Mutations in a nanobody designed against a Thiobacillus TusA family protein

The target was a sulfurtransferase TusA family protein from an unclassified Thiobacillus.

Target sequence: MEKKIIDARNSFCPGPLMELIAGMKAAAVGDELEVLSTEKGSASDIPEWINKVGHEVIETREEGGVWHIFVRKLK

Starting nanobody (both chains numbered sequentially, with no antibody scheme): QVQLQESGGGLVQAGGSLRLSCAASGNISDDYATGWYRQAPGKEREFVASISFFSHTAYADSVKGRFTISRDNAKNTVYLQMNSLKPEDTAVYYCAVFLFDLENAYANGKYWGQGTQVTVSS

Modelled complex:
Amino acid sequence: MEKKIIDARNSFCPGPLMELIAGMKAAAVGDELEVLSTEKGSASDIPEWINKVGHEVIETREEGGVWHIFVRKLK
Amino acid sequence: QVQLQESGGGLVQAGGSLRLSCAASGNISDDYATGWYRQAPGKEREFVASISFFSHTAYADSVKGRFTISRDNAKNTVYLQMNSLKPEDTAVYYCAVFLFDLENAYANGKYWGQGTQVTVSS
């Protein structure tokens, strides 16, 4: 299991989700990924996609205008 | 093989309104995200508004409260309603469409329109 950070703070919708999708394709099963985004929409889009494809949303939080979305690759 | 046609640009006085349309045709999947970007002469292209694969909207701070993005999936058309226009909004406005297979996590393409000129006179 590895923990990876995807810094998407320079991206606008749909950029943060697209960066996560690319990171998930490169990740191994069991890996955890953290997405950083300045867009509130990422806090909705990313969990929705993760649940749809059958991965895990660990946590979503907002700190100082930055959304932190933590996910785990399950398959 | 997606074609985008912007329309609705033109000359308008400050305080006025315009509605831009971006009609997508060709091999369109059911899952797409789209956005509007603009470029003024001598400046870099900047983000204006977007609507996500799940219909979540986002706006640049400079247009919040004045512009509204919406989508008509039956017509494969995205709209940008621009109210309270300012001379600073003068630019070529581009739509972009992002296609991918959400189930297989695969990007199918990124497409840009040719642009439509918006000119806001003082």

All structures and binding outcomes here were estimated by computation, and none has been measured.

1. The first mutant was H56I/F98E/F100Y/E103N, covering CDR2 and CDR3. The starting nanobody could not be placed reliably on the target, so the old residues had no known partners. Predicted binding was reduced, and the start remained the current lead. The mutant's placement was also uncertain, leaving no contacts to explain the result.

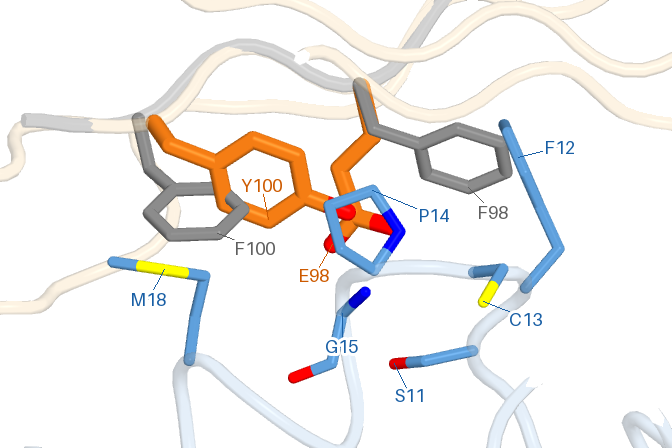
F100Y and F98E near target F12, C13, P14 and M18, with old side chains gray, new ones orange and target residues blue. Only one of the repeated predictions is pictured each time, with dashes for its possible hydrogen bonds; some don't hold up in repeat predictions, and the text doesn't count them.

2. F98P/F100Y/L102I/Y106R changed only CDR3, again at positions without established contacts. The combination was computed to be unfavorable and was dropped. No dependable binding mode emerged, and no single mutation could be blamed.

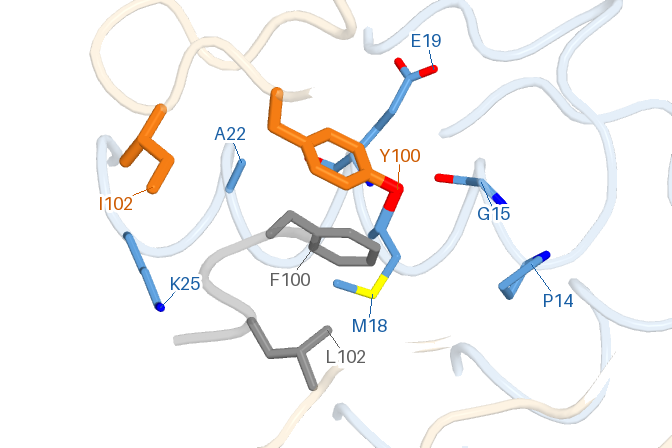
F100Y and L102I near target P14, M18, E19 and K25.

3. F53L/F54Y/F98Y/F100L exchanged phenylalanines in CDR2 and CDR3, their partners still unknown, for leucine or tyrosine. Predicted binding was essentially unchanged, so the start was kept. These fairly conservative swaps left the docking unresolved.

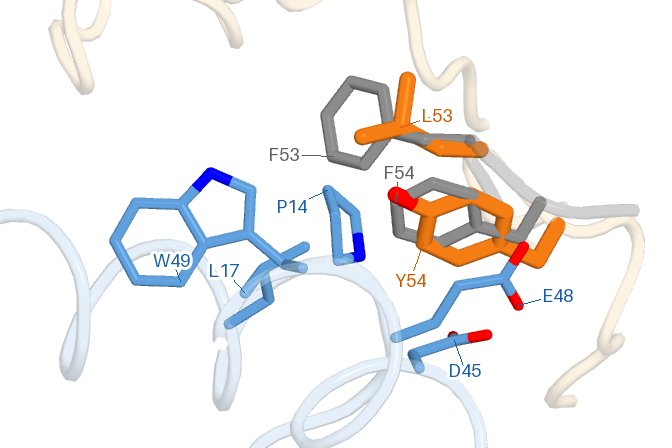
F54Y and F53L near target L17, D45, E48 and W49.

4. F98I/F100W put a branched side chain and a larger ring into the still unplaced CDR3. The pair was computed to be unfavorable and was discarded. Without a trustworthy complex, the cause stayed unclear.

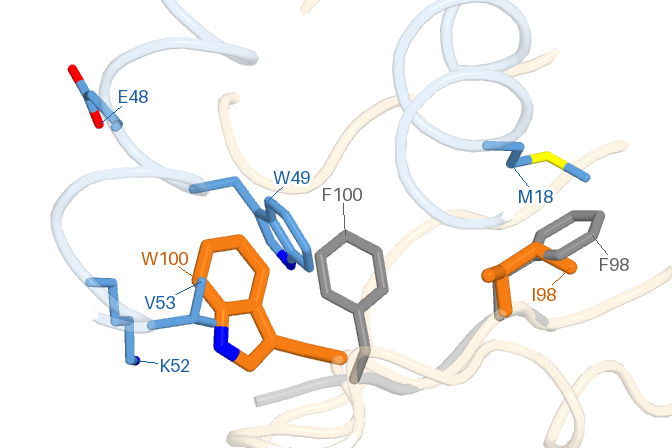
F100W and F98I near target M18, W49, K52 and V53.

5. A33F/A105P replaced alanines in CDR1 and CDR3, neither with an assignable contact. Predicted binding improved, and this mutant became the current lead. The model now settled on a pose, with binder F33 against target P14 and binder P105 against target V53. Aromatic rings often stack well on proline, and a proline can stiffen a loop while offering nonpolar surface. Either effect could have helped, but the mutations were not tested separately.

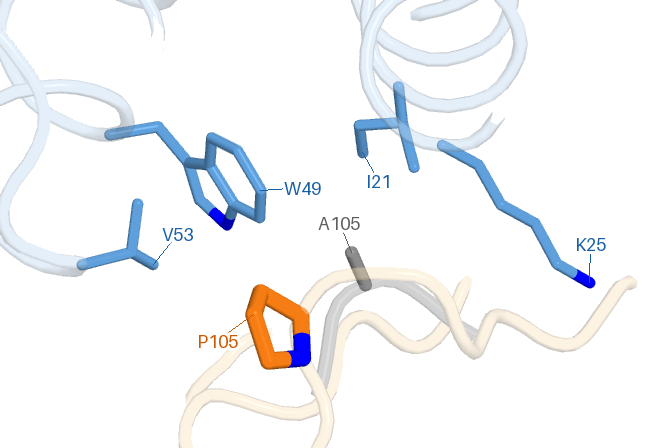
A105P near target I21, K25, W49 and V53.

6. Y106Q removed a CDR3 ring that rested on target M24 and K25. Predicted binding fell, and the current lead kept its tyrosine. The mutant could no longer be positioned with confidence. Methionine and the hydrocarbon stem of lysine suit a broad aromatic face, which the narrower, polar glutamine probably could not replace.

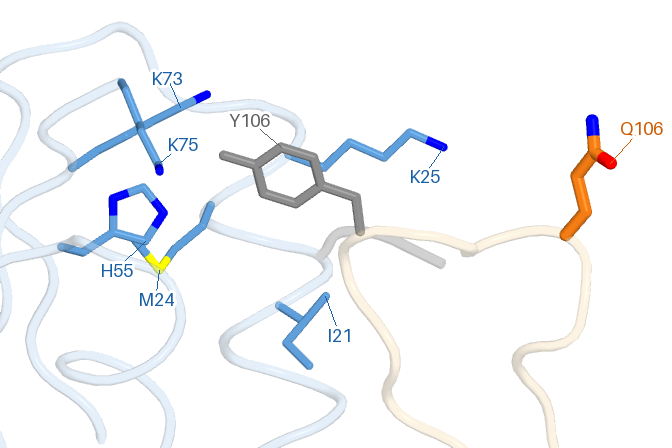
Y106Q near target I21, M24 and K25.

7. D31R/Y106H reversed the charge of CDR1 residue D31, which formed a salt bridge with target K52, and altered the tyrosine lying on target M24 and K25. This was computed to be unfavorable and was not retained. The pose again became uncertain. Arginine may have been repelled by K52, and histidine may have covered the nonpolar patch less well, but their shares could not be separated.

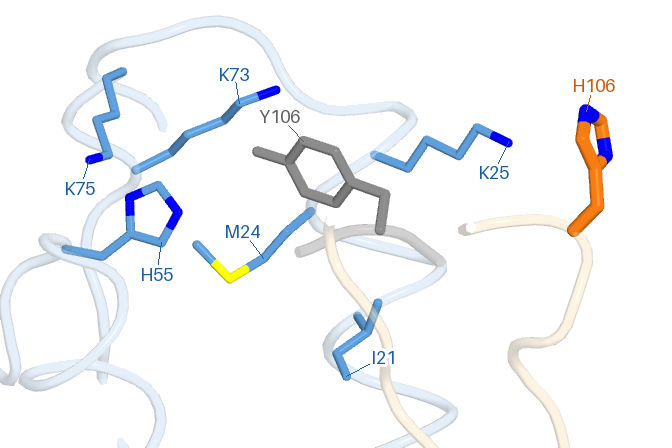
Y106H near target I21, M24 and K25.

8. F100Y added a hydroxyl to a CDR3 ring nestled among target P14, L17, M18 and I21. Predicted binding was reduced, so F100 stayed. No reliable pose remained. These neighbors are all nonpolar, so the hydroxyl likely lacked either room or a hydrogen-bond partner. Mutants 1 and 2 also carried this mutation, although in mixtures that could not isolate it.

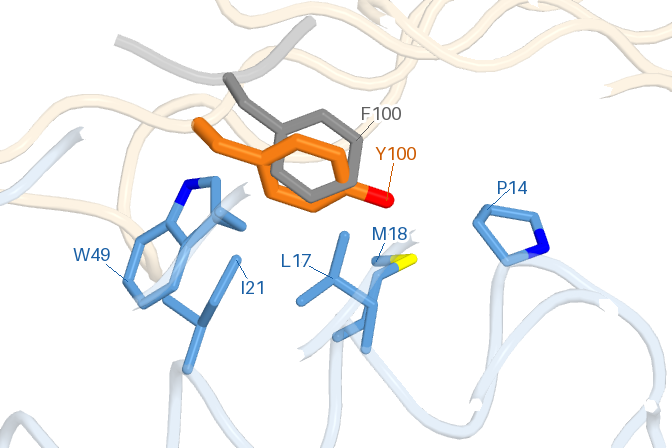
F100Y near target P14, L17, M18, I21 and W49.

9. D31F/H56N/A58S/L102P involved all three CDRs. In the current lead, D31 paired with target K52, H56 touched target S44 and hydrogen-bonded to D45, A58 had no consistent partner, and L102 leaned on target K52. The set was computed to be favorable and became the current lead. Binder F31 gave up the salt bridge to lie against target E48, W49 and K52. N56 met target G41 and hydrogen-bonded to S44 and D45, S58 hydrogen-bonded to target E39, and P102 covered target K52 and V53.

Unmutated residues adjusted too. Binder S50 gained a hydrogen bond to the target C13 backbone, and the binder F100 backbone gained one to target W49. Binder F53 traded target L17 and W49 for D45, while binder F54 also left W49. The gain plausibly came from nonpolar cover around W49 together with small polar groups facing the acidic residues, though no mutation could be credited alone.

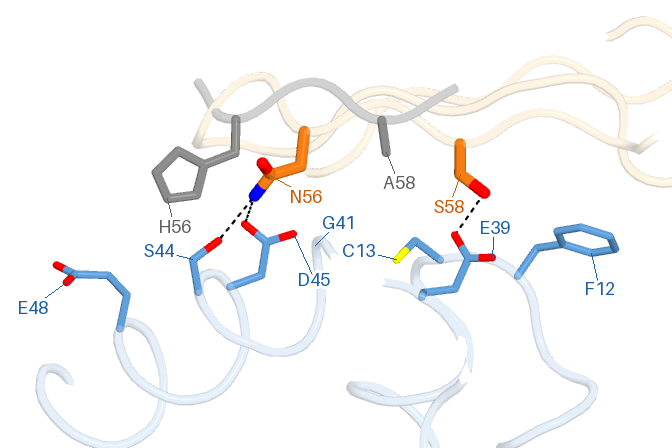
H56N and A58S near target E39, G41, S44 and D45.

10. N104D introduced a negative charge at a CDR3 position with no lasting target contact. Predicted binding was about the same, and the current lead kept N104. The aspartate found no partner either, which probably explained the indifference.

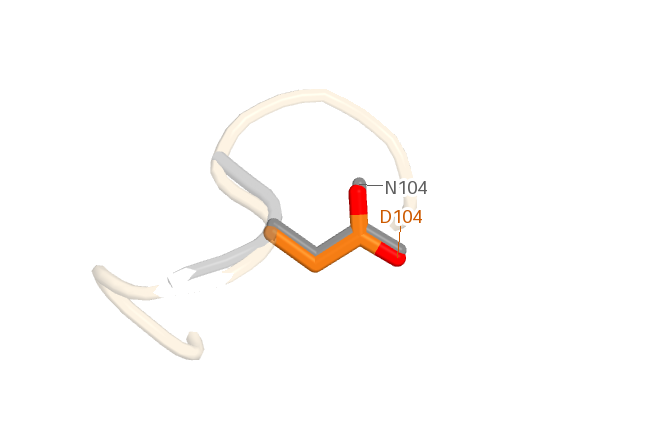
N104D, with no target residue close enough to be drawn.

11. S52M/P102Y/Y106V/N108K changed a CDR2 serine hydrogen-bonded to target D45, the proline on target K52 and V53, the tyrosine now spanning target I21, M24 and K25, and an asparagine that just grazed target I21. Predicted binding dropped sharply, and the mutant was rejected. It had no credible pose. Methionine could not replace the serine's hydrogen bond and valine offered less surface than tyrosine, both plausible costs, though the other mutations may have contributed.

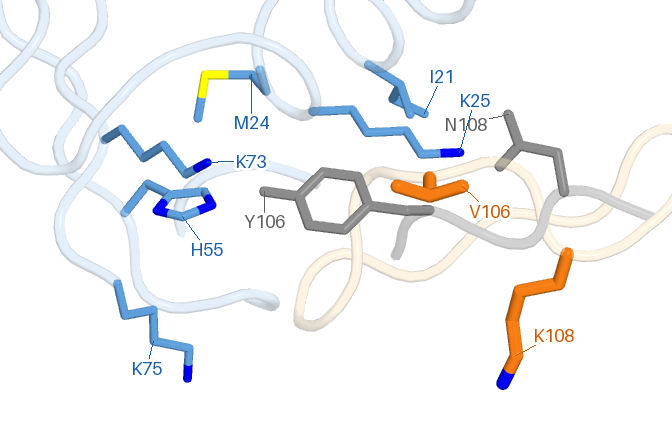
Y106V and N108K near target I21, M24 and K25.

12. In F33L/F53H/P102T/P105F, the outgoing F33 had touched target C13, P14 and D45, and F53 had touched target D45 and E48. P102 had sat on target K52 and V53, and P105 on target W49 and V53. The mutant was computed to be unfavorable, leaving the current lead in place. Binder L33 lost D45, H53 held no stable contact, and T102 lost V53, whereas F105 reached further, to target H55 and K73. The hydrogen bond to the target C13 backbone passed from binder S50 to Y37. Binder F31 slipped off target K52, and binder N56 touched target S44 without hydrogen-bonding. The wider reach at 105 apparently did not offset the scattered losses.

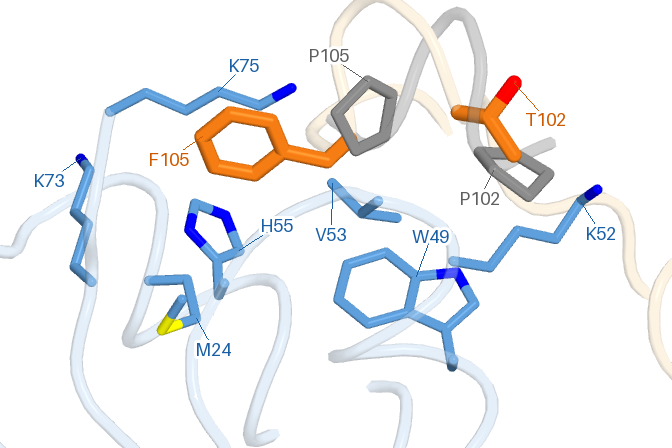
P105F and P102T near target W49, K52, V53, H55 and K73.

13. S52K/N108W enlarged the serine bonded to target D45 and the asparagine at the edge of target I21. It was computed to be strongly unfavorable and was set aside. The complex could not be modelled confidently. Lysine might seem a natural partner for aspartate, but both mutants with a long residue at 52 fared very poorly, suggesting room only for a short one. Both also enlarged residue 108, so crowding there was an equally possible cause.

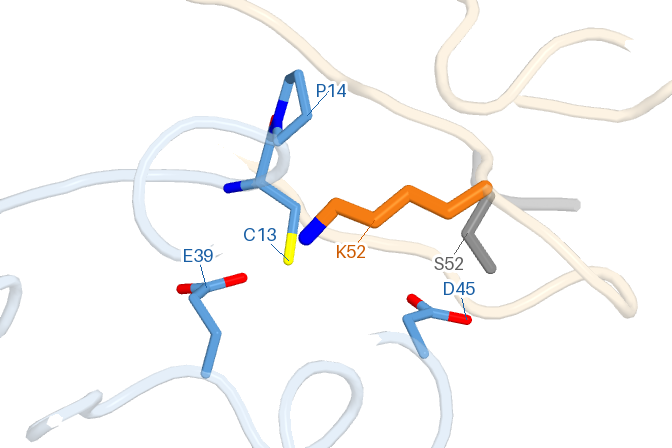
S52K near target C13, P14, E39 and D45.

14. F54S removed a CDR2 ring that lay against target S44 and E48. Predicted binding improved greatly, and the mutant became the current lead. Binder S54 hydrogen-bonded to target D45 and E48. The phenyl ring had probably shielded this acidic surface from water without satisfying it, whereas a small hydroxyl could donate to the carboxylates. This time the gain belonged to a single mutation.

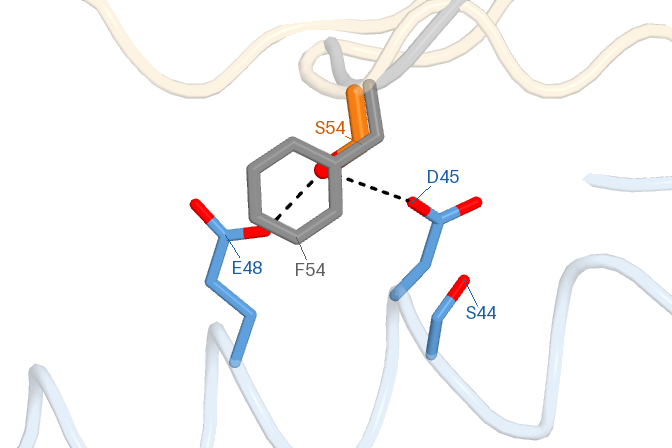
F54S near target S44, D45 and E48.

15. S29N/F98W changed a CDR1 serine with no regular contact and a CDR3 phenylalanine resting on target P14 and M18. Predicted binding was reduced, and neither mutation was kept. Binder N29 remained unengaged, and W98 touched the same residues as before. The larger ring bought no new partner, but the contacts did not explain the decline.

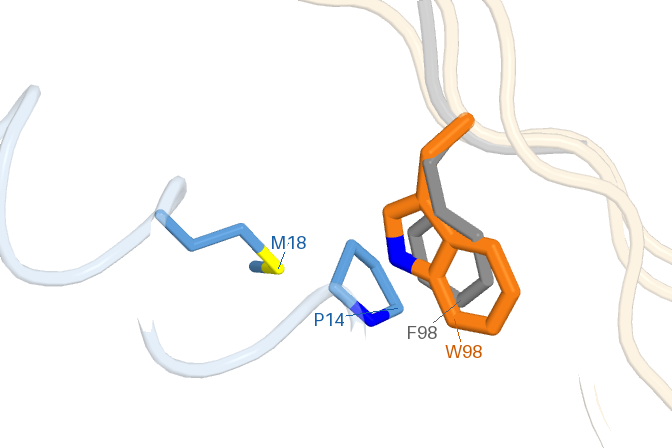
F98W near target P14 and M18.

16. F53R/F98W replaced the rings lying on target D45 and E48 and on target P14 and M18, respectively. The pair was computed to be unfavorable, so the current lead stood. Binder R53 formed a salt bridge with E48 but left D45, while W98 kept its partners. Binder F31 gained target L17 and D45. However, binder S54 lost its hydrogen bond to D45, and binder F100 exchanged its backbone hydrogen bond to target W49 for simple packing. Those losses may have outweighed the salt bridge, although W98 clouded any verdict on arginine.

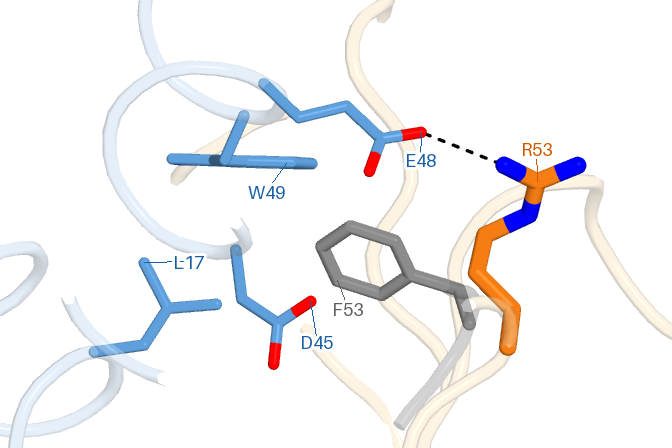
F53R near target L17, D45, E48 and W49.

17. F53Y/F98W altered the same rings, this time adding only a hydroxyl to the one beside target D45 and E48. Predicted binding declined, and the mutant was not adopted. Binder Y53 kept those contacts, reached target L17 and hydrogen-bonded to the D45 backbone, while W98 stayed on target P14 and M18. The added contacts did not account for a loss, which cast suspicion on the tryptophan.

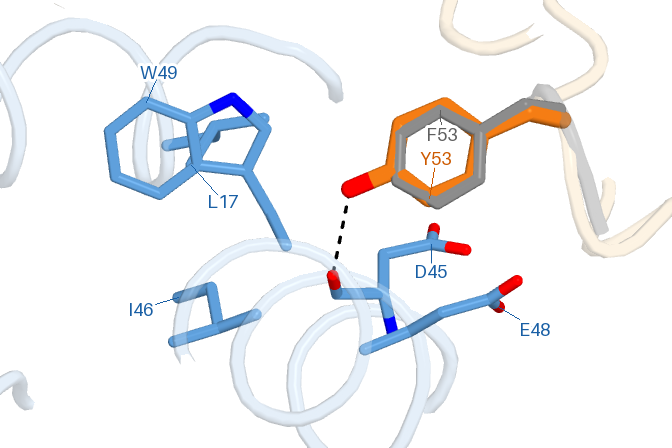
F53Y near target L17, D45 and E48.

18. F98W alone enlarged the ring on target P14 and M18. It was computed to be unfavorable, and F98 was retained. The tryptophan had the same partners, while binder Y106 lost touch with target I21, hinting that the bulkier ring disturbed CDR3. F98W could therefore have caused the declines in mutants 15 to 17, leaving S29N, F53R and F53Y individually unresolved.

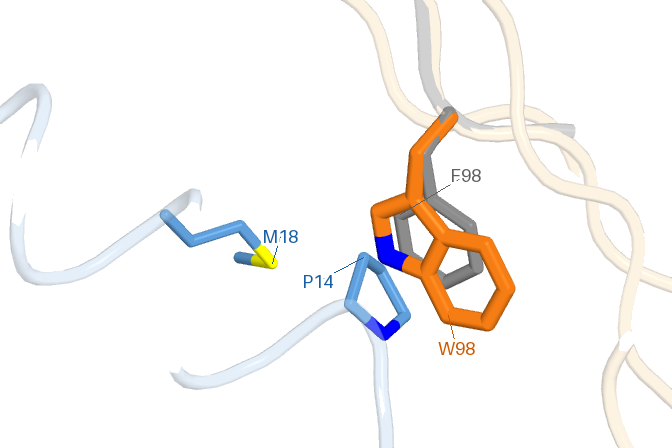
F98W near target P14 and M18.

The best design overall was mutant 14, carrying D31F/A33F/F54S/H56N/A58S/L102P/A105P. Its predicted binding was far better than that of the start, although the modelled interface was only moderately confident.

Final nanobody: QVQLQESGGGLVQAGGSLRLSCAASGNISDFYFTGWYRQAPGKEREFVASISFSSNTSYADSVKGRFTISRDNAKNTVYLQMNSLKPEDTAVYYCAVFLFDPENPYANGKYWGQGTQVTVSS

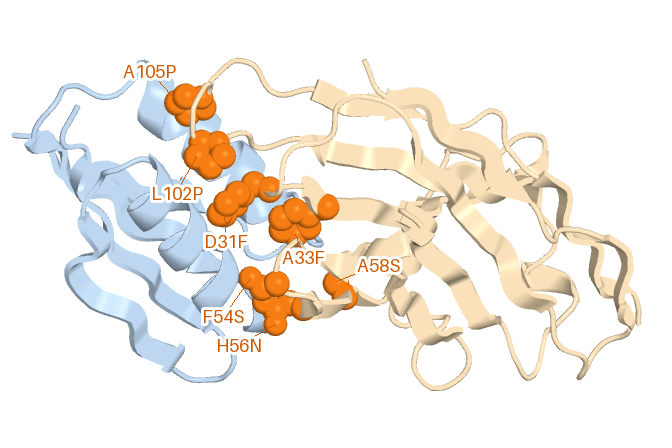
The final complex, with the target pale blue, the binder pale orange and side chains that differ from the start as orange spheres.

Against this target, the predictions favored nonpolar rings over the surface formed by target P14, L17, M18, I21, M24 and the stem of K25. Binder F33, F98, F100 and Y106 supplied them, with framework F47 meeting target F12. Around target W49, K52 and V53, the preferred design used binder F31 and compact prolines at 102 and 105. The acidic stretch of target E39, D45 and E48 was best met by short, neutral hydrogen-bond donors, namely binder S52, S54, N56 and S58, with F53 lying alongside and S50 holding the target C13 backbone.

Single mutations gave the clearest predicted guidance: choose serine over phenylalanine at binder position 54, and avoid tryptophan at 98, tyrosine at 100 and glutamine at 106. More tentatively, the predictions argued against long side chains at 52 and 108, and against assuming that an extra salt bridge or contact would improve the whole interface.